# Redesigning a minibinder for a Haemophilus influenzae periplasmic chaperone

A tyrosine stands out on this periplasmic chaperone from Haemophilus influenzae HK1212. It belongs to a strand that the 86-residue starting binder grips between two strands of its own, with a helix lying against the aromatic side chains. All structures and binding effects here are computed, not measured in a lab.

Target sequence: MLDIPPKPSKAFLESNQNFLQFAVRSRLKFFYRPENLPMKPEEAYKMVRWQAVSNGVNVNNPTPYYLSYVSAEVNRTPLKKVRMVAPFSQAVFEGKGTHKGDKLKWYLVNDYGGDSTGEAVLQ

Starting binder: ERYKLTVRYRGNEIRLTLTSKAKGEDVSRDMEEILEIVEDVARELGIKVEPDEGPYTMMAELELERSVIREFIRRFKRRIEEYYNQ

Structure prediction before any mutation:
């Protein structure tokens, strides 16, 4: 026999302040890709170019893959505006004090929902 | 098999990946037909779709209520199976 779940406490509702004001919404991302693209996703991650620019790091994706970056850091400092970079596209991940030669660490979610991490040197 | 469909849950995000054995012109056909399937199923369930198409791949982003996730995936899987078995 299933127990009836308890009502949320006032503290719980305040910590989840939009709980009563929204239907709980989720994001679904659908991806289509042919199996026989000329490179594997893991190889594509290595082709990404990371360039120091005045307001952070320019990320150039020269591959046919959607690269779902979750985080990136330079000199142990997280960059901002980290996001998915579409095929053959670029984006700026914002940060201060980024210079050519700095080491960047990145983390992305691959097409199957798993994780990949890596490093790069800013150009 | 002609395709593989993977569903992964990651926090408040669902990642649905269709990997196809299609080559050449069949990729273009897949992209057209499968996007139509995404849009048709989403329309049936009142879900707004924002597609993005690259030259060889595509994605579509859907924001949906948690209550309709299972039904969307169920209908989508059925339509994809029908598409590849025709």
């Amino acid at each position: 026999m299933l127990d009836i779940p308890p009502k949320p406490s006032k503290a719980f509702l305040e910590s989840n302040q939009n709980f009563l004001q929204f239907a709980v919404r989720s994001r679904l991302k659908f991806f289509y890709r042919p199996e026989n693209l000329p490179m594997k996703p893991e190889e594509a991650y290595k082709m990404v170019r990371w360039q120091a620019v005045s307001n952070g790091v320019n990320v150039n994706n020269p591959t046919p893959y959607y690269l779902s970056y979750v985080s990136a850091e330079v000199n142990r400092t997280p960059l901002k505006k980290v996001r998915m970079v579409a095929p053959f596209s670029q984006a700026v991940f914002e940060g201060k004090g980024t210079h050519k030669g700095d080491k960047l660490k990145w983390y992305l979610v691959n097409d199957y929902g798993g994780d990949s991490t890596g490093e790069a040197v800013l150009q | 098999e002609r395709y593989k469909l993977t569903v992964r849950y990651r926090g408040n995000e669902i990642r649905l990946t269709l990997t196809s054995k299609a080559k050449g012109e069949d990729v273009s056909r897949d992209m057209e037909e499968i996007l139509e399937i995404v849009e048709d199923v989403a329309r049936e369930l009142g879900i707004k779709v924002e597609p993005d198409e690259g030259p060889y791949t595509m994605m579509a982003e859907l924001e949906l209520e948690r209550s309709v996730i299972r039904e969307f995936i169920r209908r989508f899987k059925r339509r994809i199976e029908e598409y590849y078995n025709q």

Mutations are always in the binder, and each design is compared with the parent sequence, meaning the best one so far.

## Design 1

The mutation is D to V at position 52, in strand 3, where the aspartate packs on target Y66 and hydrogen-bonds to it. Bearing this substitution, the binder is predicted to bind much less strongly. Valine keeps the packing but loses the hydrogen bonds, which suggests Y66 needs a polar partner.

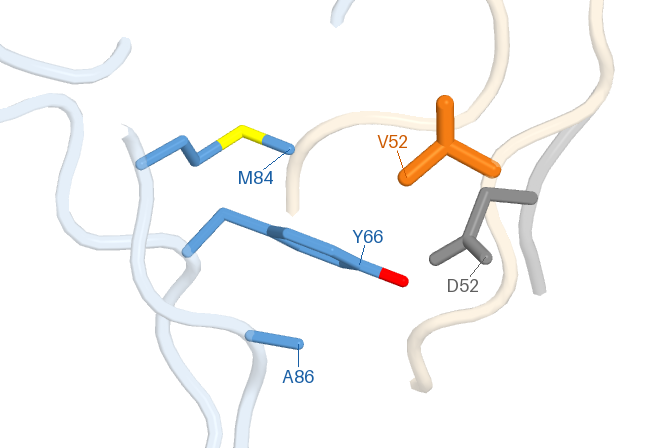
D to V at position 52 beside target Y66, with the old side chain gray, the new one orange and target residues blue. Only one of the repeated predictions is pictured each time, with dashes for its possible hydrogen bonds; only those that persist from model to model count as bonds in the text.

## Design 2

Strand 2 gets I to V at position 14, which packs on target L28, and T to I at position 19, which touches target E35 and hydrogen-bonds to Y112. Helix 1 gets M to K at position 31, against target Y32. According to the structural model, the combination increases binding.

Binder V14 and K31 keep the old contacts, while I19 trades its hydrogen bond for packing across target R33, E35 and Y112. Binder R8 also gains a salt bridge to target D115. Either gain could help, but no mutation is isolated. This becomes the parent sequence.

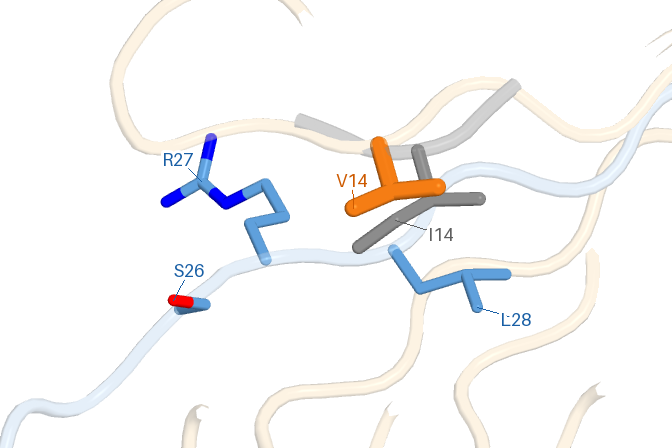
I to V at position 14, near target S26, R27 and L28.

## Design 3

Strand 4 gets M to F at position 58, against target F30 and Y32, and L to M at position 64, against target R27. Given these mutations, the model would expect improved binding. Binder F58 keeps the same partners, and M64 now packs on target L28. A ring between two aromatics is a plausible gain, though the credit cannot be divided. Both are carried forward.

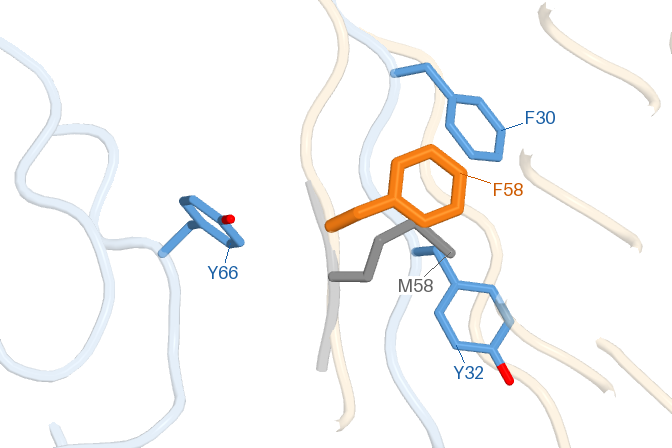
M to F at position 58, with target F30, Y32 and Y66.

## Design 4

The mutations are R to F at position 15, L to M at position 16 and K to T at position 23. The arginine, in strand 2, packs on target F31 and V109, hydrogen-bonds to S68 and forms a salt bridge with D111. The leucine contacts target F30, and the loop lysine grazes N36.

The computed call on binding is roughly neutral. Binder F15 rests on target S68 and V109 without the polar bonds, while M16 adds target L28, perhaps compensating. The parent sequence stays.

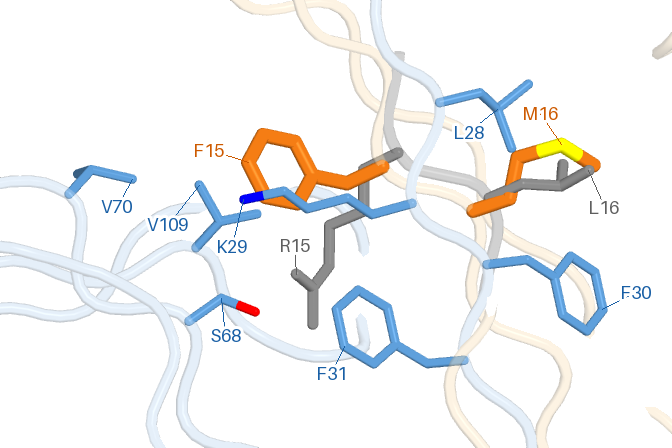
R to F at position 15 and L to M at position 16, near target L28, F30 and V109.

## Design 5

Two loop residues change: K to R at position 48, which has no steady target contact, and T to K at position 57, which packs on target R33. With these substitutions, predicted binding is far weaker, and the model cannot place the binder reliably. Lysine beside target R33 may bring repulsion or crowding, but it is not tested alone.

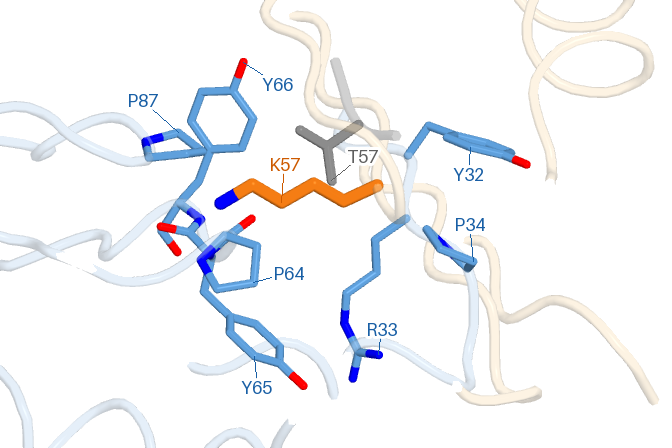
T to K at position 57, laid onto the parent's pose near target R33 and Y66.

## Design 6

Next is E to I at position 65, where the strand 4 glutamate touches target A23. According to the model, this sharply decreases binding, leaving no dependable pose. A branched hydrophobe may suit this spot poorly, although the modest original contact does not explain so large a drop.

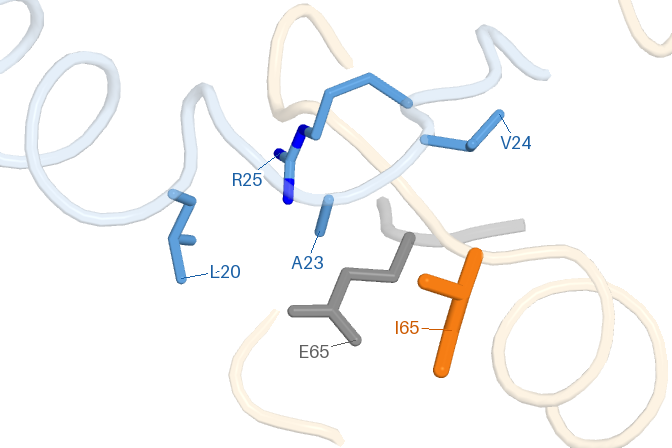
E to I at position 65, laid onto the parent's pose near target A23 and R25.

## Design 7

This design pairs R to M at position 15, the partner of target S68 and D111, with L to G at position 18, which packs on target F30 and Y32. The model expects greatly diminished binding. Methionine retains only the packing, and glycine only the backbone pairing. Binder D30 also loses target Y32. Lost polar bonds and a gap over the aromatics could both contribute.

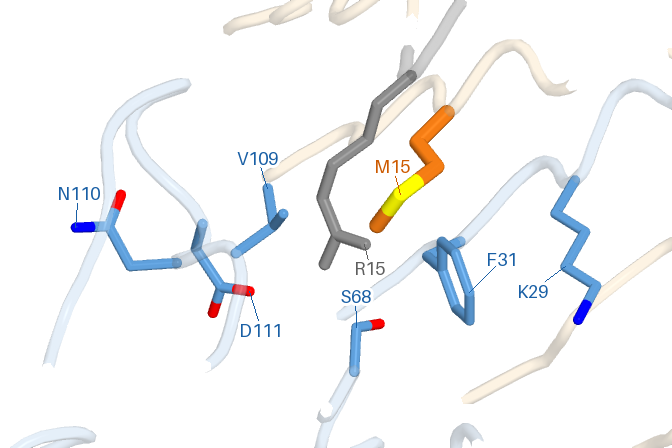
R to M at position 15, with target F31, S68, V109 and D111.

## Design 8

The mutations are L to M at position 18 and I to Q at position 34 (helix 1), both against target F30 and Y32, plus M to A at position 64, against target L28. The predicted effect is about neutral, so the parent sequence stays. Binder M18 still covers both rings, while Q34 keeps only Y32. Alanine gives up target L28, but binder I73 moves onto it, possibly making up the loss.

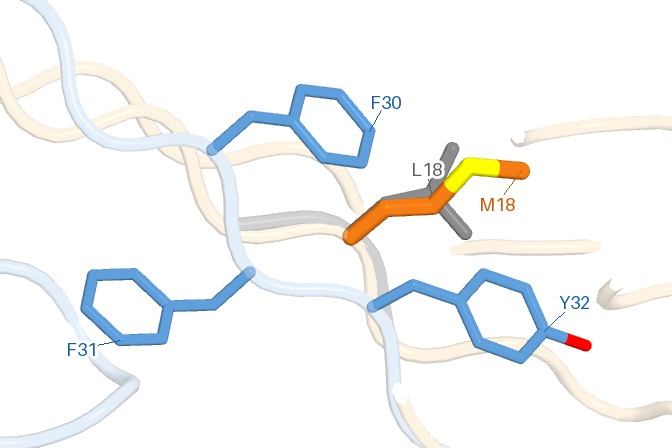
L to M at position 18, beside target F30 and Y32.

## Design 9

Here R to F at position 15 comes alone, replacing the arginine bonded to target S68 and D111. Bearing it, the binder is predicted to bind far less strongly. The ring packs on target K29, F31, V109 and G113 without those bonds, and binder R8 loses its salt bridge to target D115. That bridge survives in design 4, which may be why the same mutation is tolerated there.

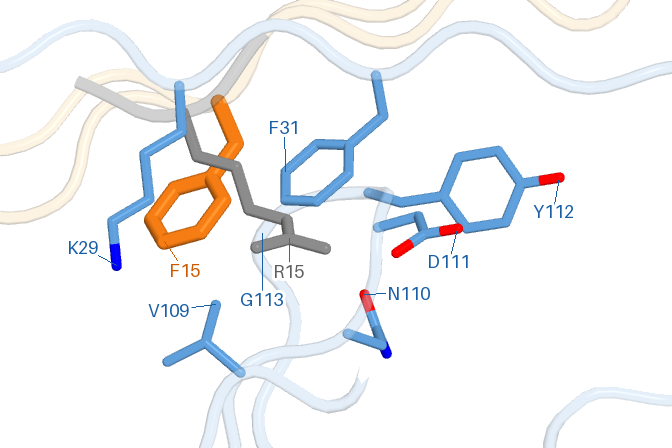
R to F at position 15, among target K29, F31, V109 and G113.

## Design 10

The mutations are E to Y at position 13, T to H at position 17 and F to D at position 58. The old residues respectively form a salt bridge with target R27, touch D111, and pack on F30 and Y32. According to the model, binding falls steeply and no convincing complex forms. Burying a carboxylate against aromatic rings is a likely cost, though the other mutations may share the blame.

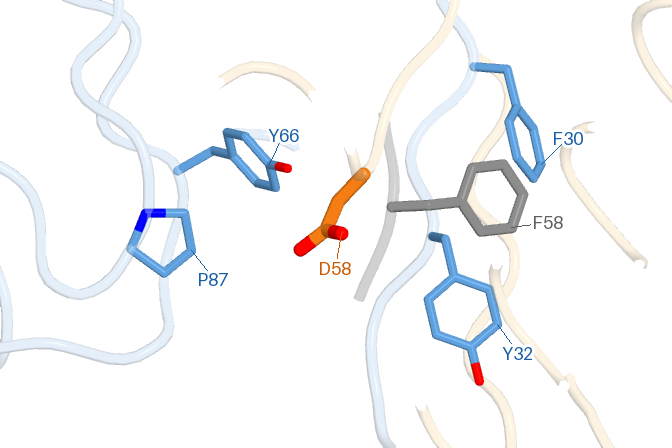
F to D at position 58, beside target F30 and Y32.

## Design 11

Two arginines change: R to K at position 8, in strand 1, and R to I at position 15. The first bonds to target D115 and the G114 backbone, the second to S68 and D111. Given both mutations, the model expects diminished binding. Lysine keeps the salt bridge but not the backbone bond, and isoleucine only packs on target F31 and V109. Arginine's capacity for multiple hydrogen bonds may be what is missing.

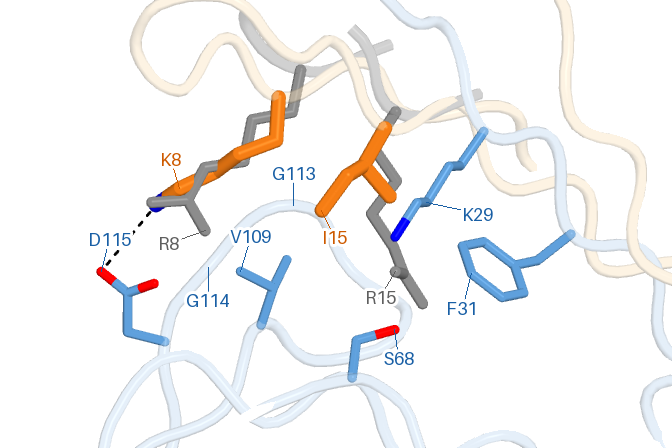
R to K at position 8 and R to I at position 15, with target S68, V109 and D115.

## Design 12

The mutation is R to E at position 66, a helix 2 residue that packs on target V24 and pairs with its backbone. The computed call is essentially neutral, and the parent sequence stays. Glutamate keeps both contacts, so charge seems to matter little here.

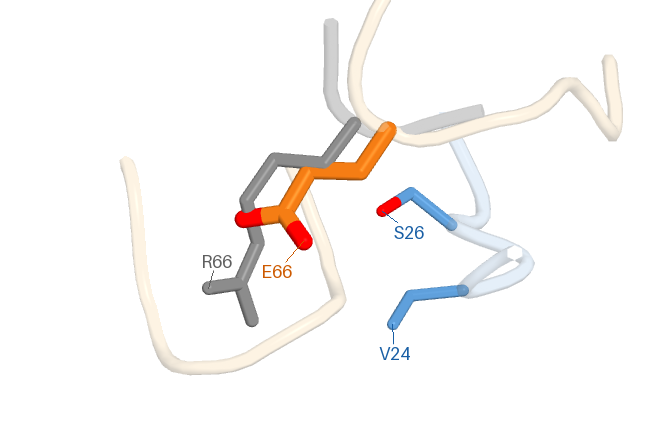
R to E at position 66, near target V24 and S26.

## Design 13

This time the glutamate touching target A23 changes from E to Q at position 65. The binder is predicted to bind with about unchanged strength, and the parent sequence stays. Glutamine only brushes target F22, V24 and R25. Together with design 6, this suggests that polarity or shape matters more than negative charge.

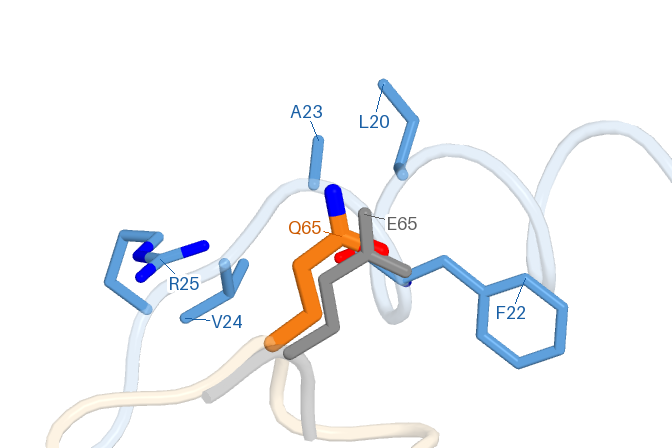
E to Q at position 65, near target F22, V24 and R25.

## Design 14

The mutation is G to Q at position 54, a loop residue in faint contact with target Y66. According to the structural model, it increases binding. Glutamine packs on target Y66 and P87, apparently covering surface that glycine cannot reach. This becomes the parent sequence.

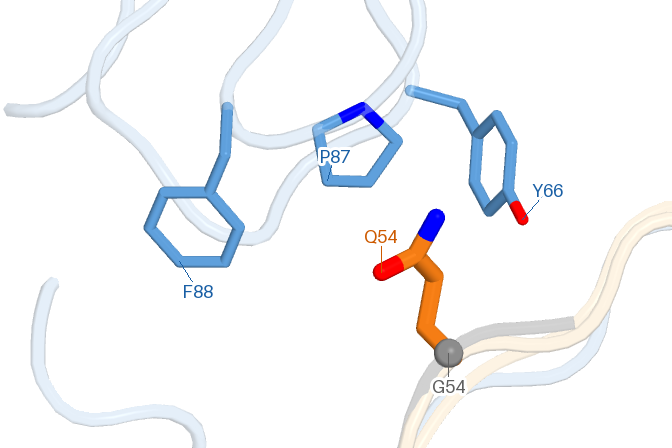
G to Q at position 54, with target Y66, P87 and F88.

## Design 15

This design combines R to T at position 8, the partner of target G113, G114 and D115, with I to E at position 19, which packs on target R33, E35 and Y112. The model expects much poorer binding. Threonine bonds to the target Y112 backbone but loses D115. Glutamate gains a salt bridge to target R33 and a hydrogen bond to Y112, yet loses E35. The new bonds apparently cannot offset the losses.

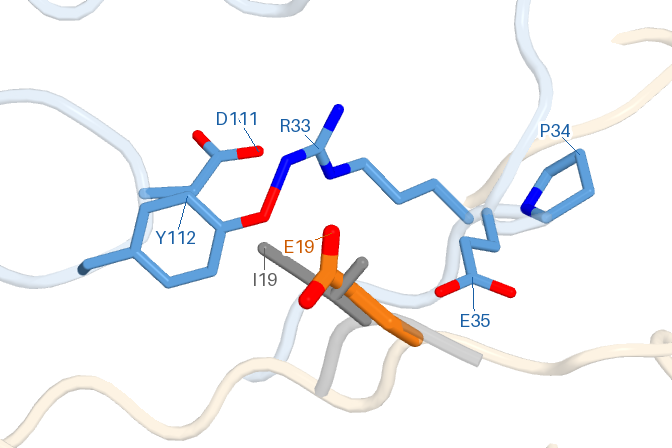
I to E at position 19, with target R33, E35 and Y112.

## Design 16

Next is L to V at position 16, which packs on target F30 and pairs with the K29 and F31 backbone. The predicted effect is about neutral, so it is not kept. Valine preserves those contacts and adds target L28, suggesting some freedom in hydrophobe size.

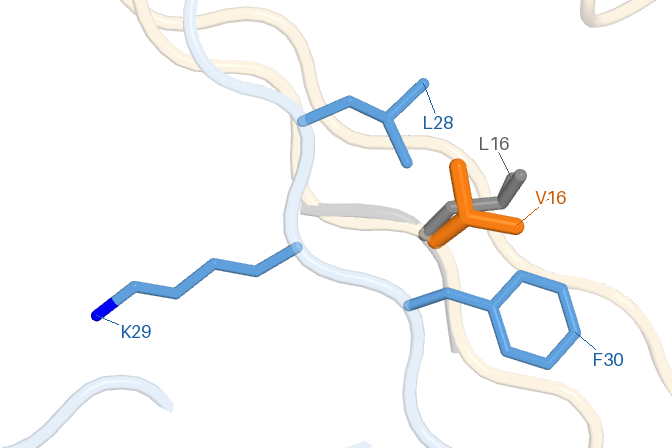
L to V at position 16, near target L28 and F30.

## Design 17

The mutations are L to M at position 16, Y to D at position 56 and R to H at position 66, where the old residues touch target F30, P34 and V24 respectively. With them, predicted binding is little changed, and the parent sequence stays. Those contacts persist, with methionine adding target L28 and histidine a hydrogen bond to S26. Binder R10 loses its bond to target Y107, perhaps cancelling the gains.

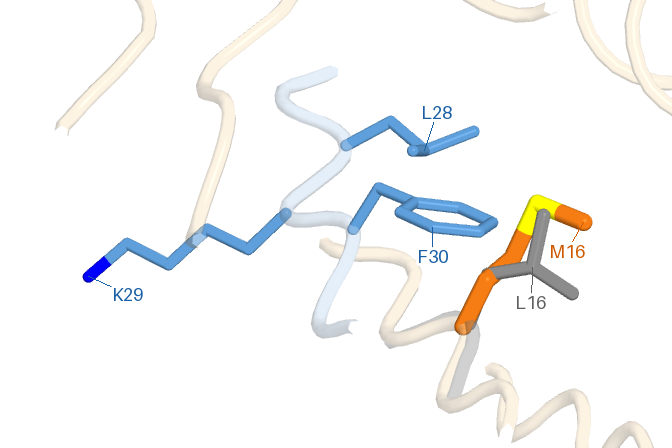
L to M at position 16, near target L28, K29 and F30.

## What this target wants

The best binder is design 14, which also carries the mutations from designs 2 and 3. Its modelled interface is confident, and its predicted binding is far better than the starting binder's.

Final binder: ERYKLTVRYRGNEVRLTLISKAKGEDVSRDKEEILEIVEDVARELGIKVEPDEQPYTFMAELEMERSVIREFIRRFKRRIEEYYNQ

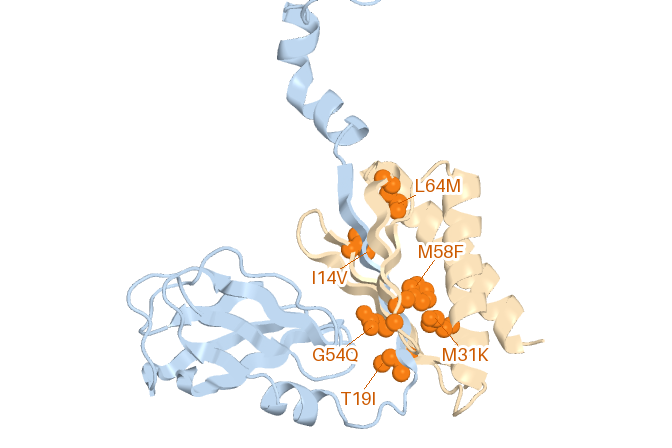
The final complex, with the target pale blue, the binder pale orange and changed side chains as orange spheres.

The predictions favor keeping binder strands 2 and 4 paired along the target backbone from R25 to E35. Target L28, F30 and Y32 want hydrophobic cover: valine, leucine or methionine at binder position 16, leucine or methionine at 18, and phenylalanine at 58 in the best design.

Around that core, they favor arginines at binder positions 8 and 15 facing target D115 and D111, aspartate at 52 and glutamine at 54 against target Y66, and glutamate or glutamine at 65. Binder position 66 tolerates varied side chains.

Avoid valine at binder position 52, isoleucine at 65 and, on its own, phenylalanine at 15. Glycine at 18, lysine at 57 and aspartate at 58 also look risky, though each is seen only alongside other mutations.